The target is an Asp23/Gls24 family envelope stress response protein from the Terrabacteria group.

Target sequence: MGKPKTLIQAKDLGRIEVSRRVVATIAGHAAAGCYGVVGMAARGLRDGLAERLHRDNMHRGVEVEVREDGIAIALYVIVEFGTRVSEVANNLTSAVRYAVERTLGLPVVEVSVNVQGIHVSGSG

Starting minibinder sequence: SEEEKIIKEIRKELKEMLKELEKLKKDIKSEKVKALIEALIEVITNVLKNIDDIEVELLKYILKDLKDEFKEIKKKVEKANNQ

In silico complex, binder last:
Amino acid sequence: MGKPKTLIQAKDLGRIEVSRRVVATIAGHAAAGCYGVVGMAARGLRDGLAERLHRDNMHRGVEVEVREDGIAIALYVIVEFGTRVSEVANNLTSAVRYAVERTLGLPVVEVSVNVQGIHVSGSG
Amino acid sequence: SEEEKIIKEIRKELKEMLKELEKLKKDIKSEKVKALIEALIEVITNVLKNIDDIEVELLKYILKDLKDEFKEIKKKVEKANNQ
């Protein structure tokens, strides 16, 4: 009776580690390609930041939680000034859910969008 | 096309990784490490099933993640064999 708890925990940890890394990569790539999104935000970036994280680091703007009923994703983005944030957030949610579910076949039960900054283009 | 050549190479790398993971799974005694191997096999299998629907740039980043996980699993296999 005591062995099943240990085996279940080890199996869950392995699934969590592998899924989290790949999900973050997929989600970050999908989010960065959405209209109105300037780029993913790294922790510590603020107003006047670089235009976006490098393509190699987009996953750093994504937090992933593996739950019993599926995957919860939190996105940290910089949006373009003058876009409708609610519309950008809705499009982000749809695009990220589609990309993760299509690629991995894992259910996405929540997507949250956290706007870390607003970018104003200098070219008018 | 150039994209088709890249996808073909990634598919080959994923299949080779899968073959090695199946060998490691057969020889491993640790249930913890076996679960990690099985998890990685599942992810690679799903990516292969959907590979033609994945944009090439994203597929390159996924491959990098999977290679990194494979390296970590080999370290854990080595550690488990010392116990």

Every structure and outcome here is a computed prediction, and none comes from a laboratory measurement.

The first mutant puts tyrosine in place of both Leu40 and Val47, in the binder's second helix. Predicted affinity is far lower than for the starting design, which remains the baseline. Leu40 rests against the target's Val18, while Val47 just grazes its Thr103 and Leu104. Two large rings may not fit there, but the mutant cannot be placed reliably on the target, so crowding is only an inference.

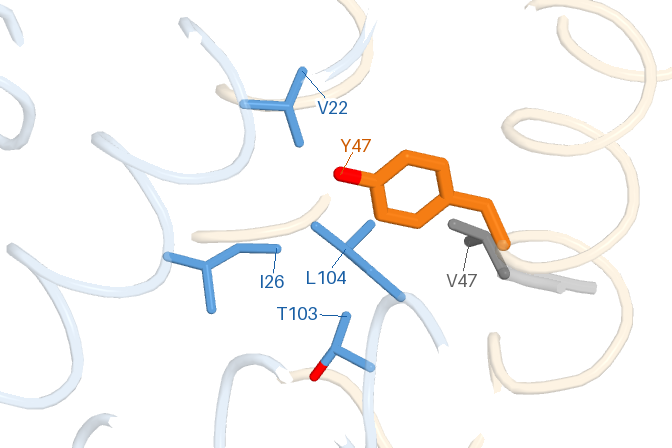
Tyrosine (orange) in place of the binder's Val47 (gray), with the target's Val22, Ile26, Thr103 and Leu104 in blue. These views use one predicted model apiece and draw its polar contacts as dashes; only those that persist from model to model count as bonds in the text.

Isoleucine in place of Asp68, in the binder's third helix, is predicted to stabilize the complex greatly. The aspartate forms a salt bridge with the target's Arg21, whereas isoleucine packs against that residue. The binder's Asp53 also gains contact with target Arg102. Arginine has a hydrocarbon stem beneath its charged tip, and covering it may be worth more than a charge pair that competes with water. This mutant becomes the baseline.

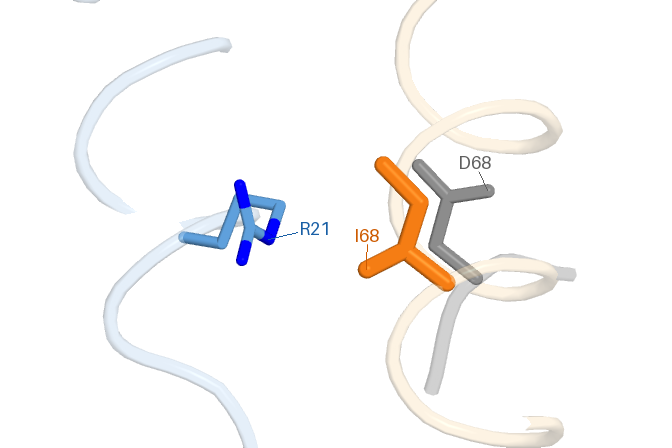
Isoleucine in place of the binder's Asp68, with the target's Arg21.

Phenylalanine in place of Leu58 and glutamate in place of Asp65, both in the third helix, bring a large predicted loss. In the baseline, Leu58 nestles against the target's Thr25, Ile26 and His29, while Asp65 hydrogen-bonds to Thr25 and touches target Arg21 and Val22. Both replacements keep the general chemistry but add size, which may spoil a close fit. No dependable model of the complex emerges to show which is responsible, and neither is kept.

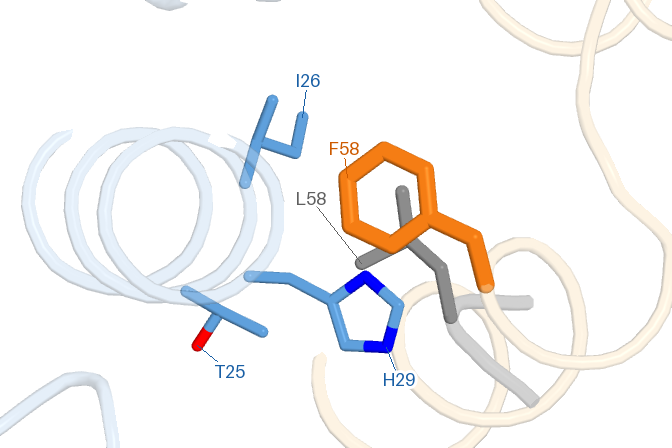
Phenylalanine in place of the binder's Leu58, with the target's Thr25, Ile26 and His29.

With alanine in place of Ile54, in the loop between the second and third helices, the modelled interaction gets much weaker. Isoleucine lies against the target's Thr103, a contact that alanine's lone methyl group cannot maintain. The binder's Leu40, Leu58 and Leu66 also lose contact with target Val18, Thr25 and Val22, respectively, suggesting that this loop residue helps seat both helices. Ile54 stays.

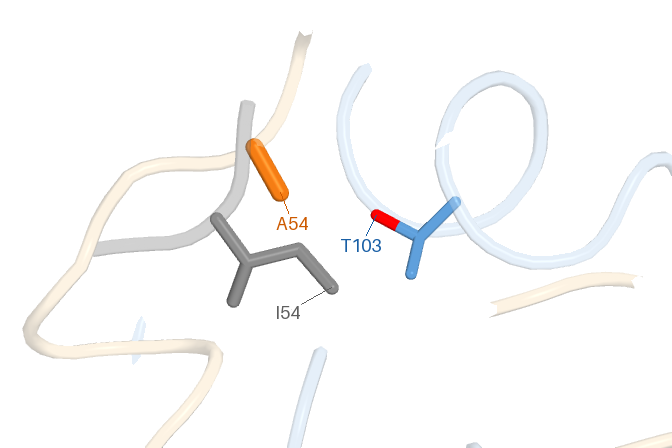
Alanine in place of the binder's Ile54, with the target's Thr103.

The next mutant combines tryptophan in place of Leu40 with serine in place of Asp65. It is predicted to impair binding severely and is set aside. Tryptophan may be too bulky for leucine's spot on target Val18, and serine may be too short to reproduce aspartate's hydrogen bond to target Thr25. With no trustworthy bound arrangement, both explanations are tentative.

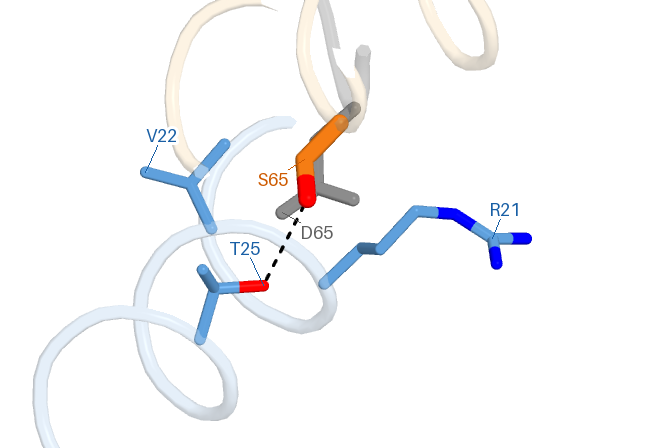
Serine in place of the binder's Asp65, with the target's Arg21, Val22 and Thr25.

With glycine in place of Ala39 in the second helix and leucine in place of Ile54 in the loop, predicted affinity is higher. Alanine sits against the target's Gly14, Arg15 and Val18, which glycine only brushes, while leucine preserves the packing on target Thr103. Elsewhere, binder Glu69 gains contact with target Val18, and binder Asp53 stops packing against target Arg102. A subtly different fit may explain the result, though neither mutation can be credited alone. Both enter the baseline.

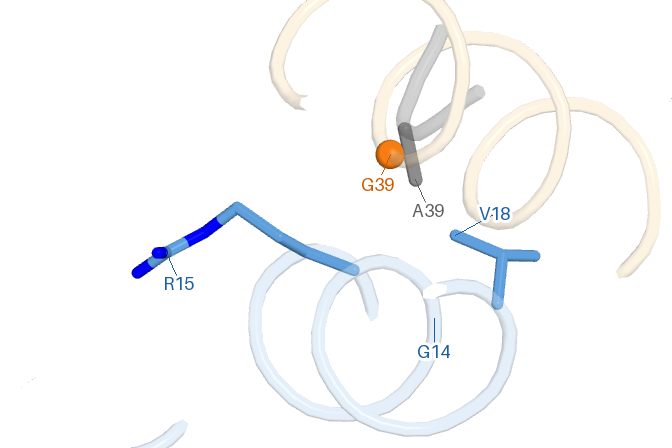
Glycine in place of the binder's Ala39, with the target's Gly14, Arg15 and Val18.

Proline in place of Leu58, together with serine in place of Tyr61, is predicted to destabilize the complex greatly. Of leucine's target partners, Ile26 and His29, proline keeps only His29. Serine gives up tyrosine's contact with target Asp56 and hydrogen-bonds to His29, while the binder's Glu55 loses its own bond to that histidine. The smaller side chains cover less surface, and proline may also strain the third helix. The baseline is unchanged.

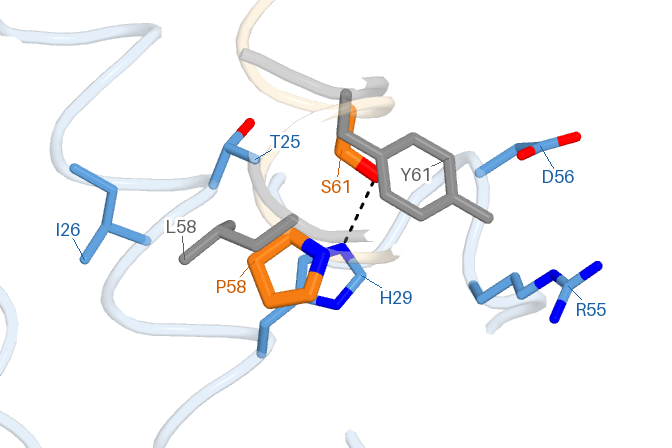
Proline in place of the binder's Leu58 and serine in place of its Tyr61, with the target's Thr25, Ile26, His29, Arg55 and Asp56.

Arginine in place of Asn46 and asparagine in place of Asp53, both in the second helix, give a predicted gain. Arg46 retains the packing and backbone hydrogen bond with the target's Leu104 and extends to its Gly105. That added reach seems to outweigh lying near the positive charge of target Arg15. Asn53 gives up a salt bridge to target Arg102 and hardly touches it. Both mutations are carried forward.

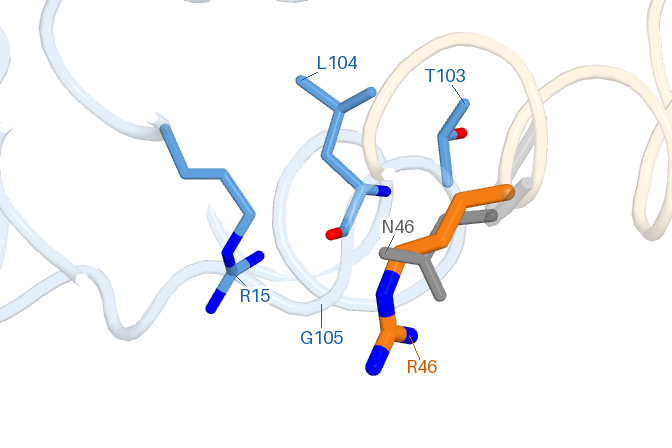
Arginine in place of the binder's Asn46, with the target's Arg15, Thr103, Leu104 and Gly105.

When the third helix takes methionine in place of Leu58 and leucine in place of Glu69, predicted affinity is much lower. Methionine still meets the target's Ile26 and His29 but misses Thr25. Glu69 touches target Val18 and forms a salt bridge with target Arg21, whereas leucine merely leans on Arg21. Trading charge for packing, as at position 68, may not suit this neighbouring site, although the methionine could share the blame. Neither mutation is retained.

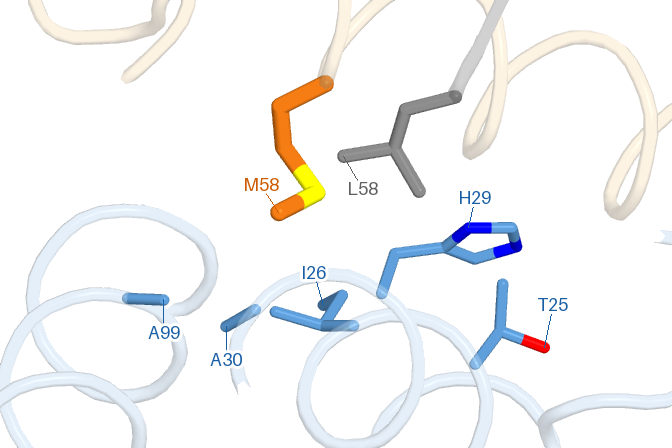
Methionine in place of the binder's Leu58, with the target's Thr25, Ile26, His29, Ala30 and Ala99.

A mutant with proline in place of Leu54 and threonine in place of Ile68 shows a large predicted loss. Proline scarcely reaches the target's Thr103, and the smaller, more polar threonine does not hold isoleucine's contact with target Arg21. Two nonpolar contacts thus fade together, and either could account for the result. The baseline keeps Leu54 and Ile68.

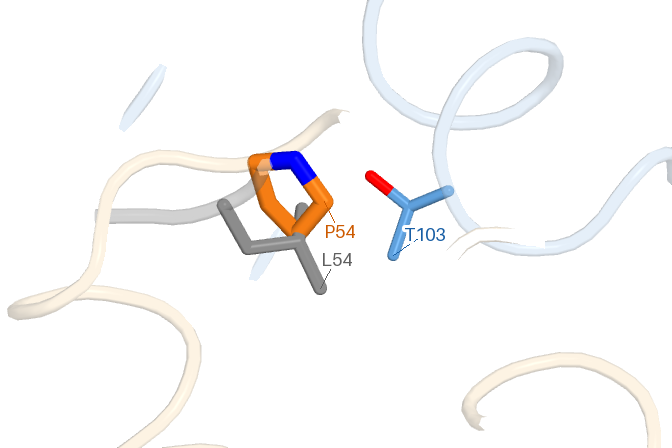
Proline in place of the binder's Leu54, with the target's Thr103.

Histidine in place of Leu54, paired with tyrosine in place of Glu57 in the third helix, is predicted to impair binding greatly. In the baseline, Leu54 rests on target Thr103 and Glu57 only skims target Arg55. A polar ring may be a poor substitute for leucine, but the mutant's position on the target is too uncertain to reveal its contacts. The pair is dropped.

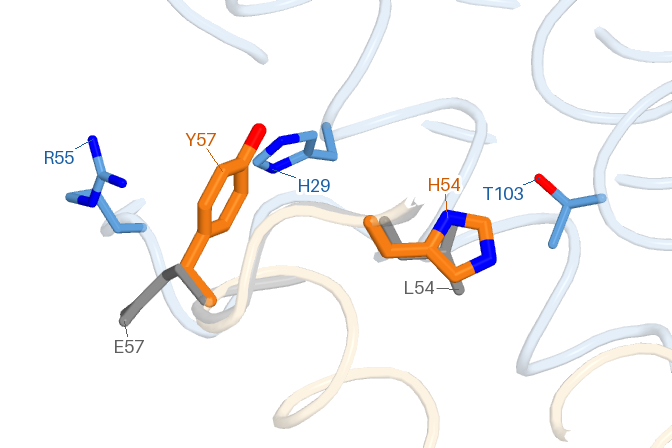
Histidine in place of the binder's Leu54 and tyrosine in place of its Glu57, laid onto the baseline's pose, with the target's His29, Arg55 and Thr103.

Glutamate in place of Leu36, in the second helix, makes the modelled interaction far weaker. Leucine lies across the target's Glu17 and Val18, but glutamate leaves both and touches target Gly14. A carboxylate probably suits neither the nonpolar valine nor the negative charge of Glu17. The binder's Glu42 also loses contact with target Arg15. Leu36 remains.

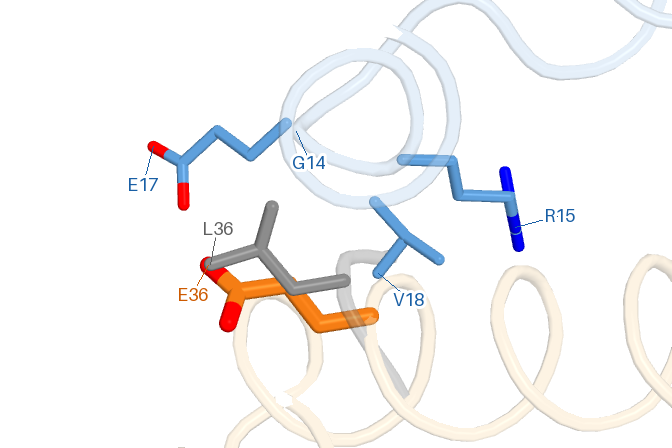
Glutamate in place of the binder's Leu36, with the target's Gly14, Arg15, Glu17 and Val18.

Tyrosine in place of Ala35, in the second helix, comes next with aspartate in place of Glu69. Predicted affinity is far lower, so the baseline stands. Alanine has only glancing contact with the target's Ala10 and Gly14, while tyrosine hydrogen-bonds to the target backbone at Gly14 and Arg15. The shorter Asp69 bonds to target Ser19 but abandons Val18 and Arg21. Binder Leu36 and Leu40 also come away from target Glu17 and Val18, so the new polar contacts appear to come at the cost of useful packing.

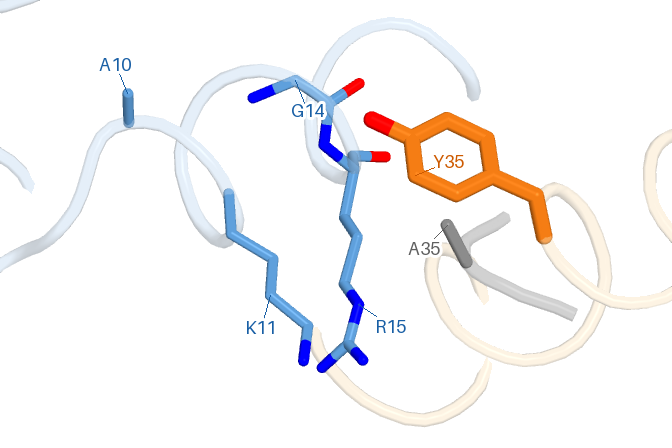
Tyrosine in place of the binder's Ala35, with the target's Ala10, Lys11, Gly14 and Arg15.

Arginine in place of Asp65 and proline in place of Glu69 are predicted to destabilize the complex severely. Arg65 exchanges the hydrogen bond to target Thr25 for one to target His59 and brings a positive charge near target Arg21. Proline touches Arg21 but cannot form glutamate's salt bridge, and it may distort the helix. Removing both acids around that arginine plausibly contributes, and neither mutation is adopted.

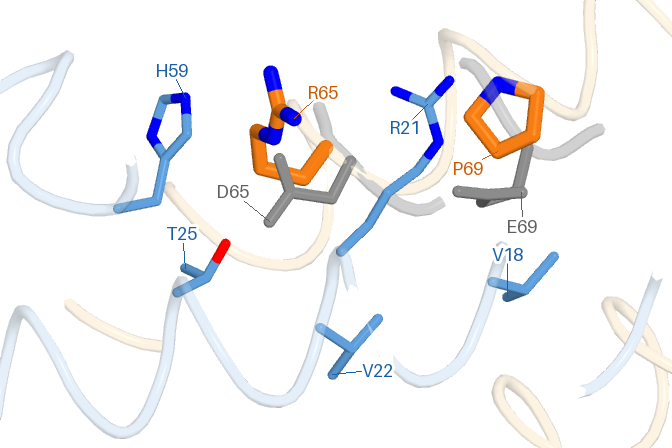
Arginine in place of the binder's Asp65 and proline in place of its Glu69, with the target's Val18, Arg21, Val22, Thr25 and His59.

Arginine in place of Leu36 produces a large predicted loss. It forms a salt bridge with the target's Glu17 but sacrifices leucine's packing against Glu17 and Val18. Since side chains of either charge fare badly here, the position seems to need nonpolar contact more than charge pairing. The baseline again keeps leucine.

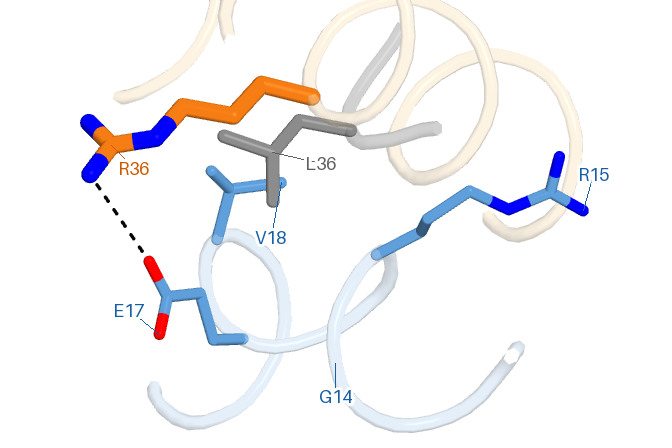
Arginine in place of the binder's Leu36, with the target's Gly14, Arg15, Glu17 and Val18.

With glutamate in place of Lys8 and lysine in place of Ile68, the modelled interaction gets much weaker. Position 8, in the binder's first helix, has no lasting contact with the target before or after. Lys68 replaces packing against target Arg21 with a nearby like charge, making it the likelier cause, though it is not tested alone. Both are discarded.

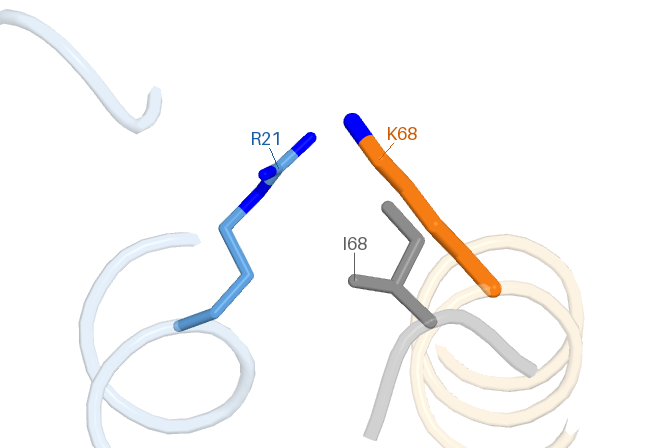
Lysine in place of the binder's Ile68, with the target's Arg21.

Aspartate in place of Asn53, a return to the starting residue, leaves predicted affinity about the same. The salt bridge with target Arg102 comes back but apparently adds little. Because this mutant still carries Arg46, it points to that arginine as the source of the earlier predicted gain from mutating positions 46 and 53 together. Asn53 stays in the baseline.

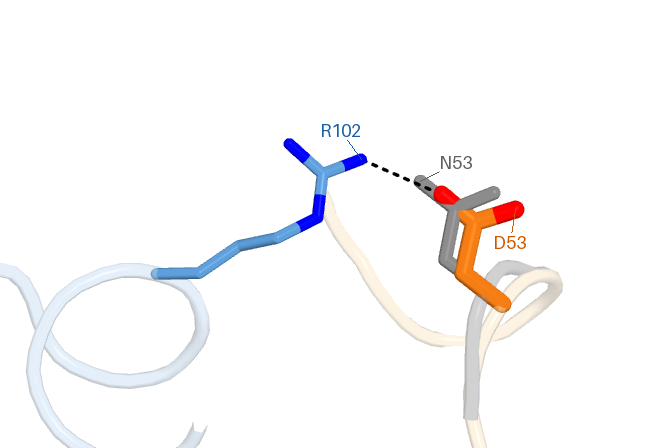
Aspartate in place of the binder's Asn53, with the target's Arg102.

Lysine in place of Leu54 is predicted to impair binding sharply and is not kept. Like leucine, it lies against the target's Thr103, so that contact alone does not explain the difference. Farther away, binder Leu36, Arg46 and Leu58 lose their packing on target Glu17, Gly105 and Thr25, respectively. A flexible, charged side chain in the loop may shift how the whole binder sits.

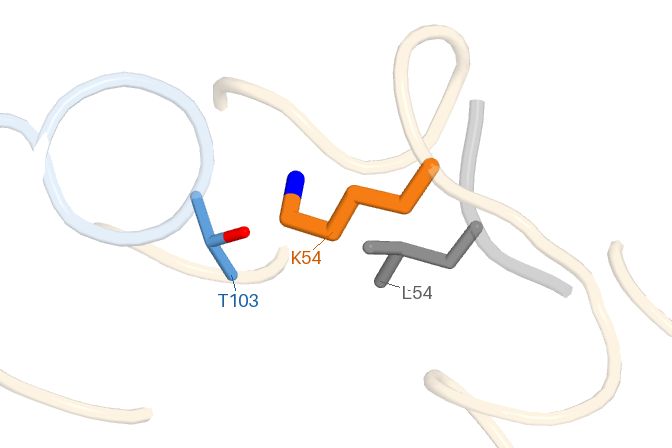
Lysine in place of the binder's Leu54, with the target's Thr103.

The best design overall has glycine in place of Ala39, arginine in place of Asn46, asparagine in place of Asp53, leucine in place of Ile54 and isoleucine in place of Asp68. Its predicted affinity is far higher than that of the starting design, and its interface is modelled with confidence.

Final minibinder sequence: SEEEKIIKEIRKELKEMLKELEKLKKDIKSEKVKALIEGLIEVITRVLKNIDNLEVELLKYILKDLKIEFKEIKKKVEKANNQ

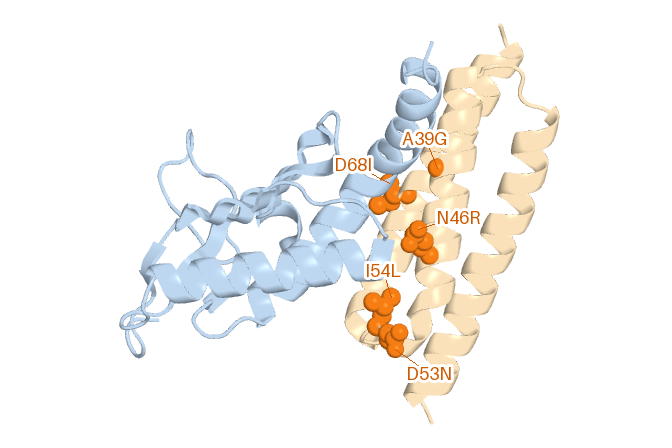
The whole final complex, with the target in pale blue, the binder in pale orange and the side chains that differ from the start as orange spheres.

Against this target, the predictions favor medium-sized aliphatic side chains along the binder's second and third helices and the loop between them. Single mutations make the clearest case for leucine at 36, against target Glu17 and Val18, for leucine or isoleucine at 54, against target Thr103, and for isoleucine at 68, against target Arg21. Binder Leu40 and Leu58 add packing on the target's Val18, Thr25, Ile26 and His29, though they are mutated only in pairs. Binder Ile62 and Leu66, never varied, cover target Val22.

Among polar residues, the predictions favor arginine at 46, reaching the target's Leu104 and Gly105. Paired mutations also suggest keeping aspartate at 65 for its hydrogen bond to target Thr25 and glutamate at 69 for its salt bridge to target Arg21. Position 53 accepts either asparagine or aspartate.

The predictions argue against charge at 36, against alanine or lysine at 54 and, less directly, against large aromatics at 40, proline in the third helix and positive charge beside target Arg21. A new salt bridge or hydrogen bond is not expected to help if it displaces the nonpolar packing that appears to carry this interface.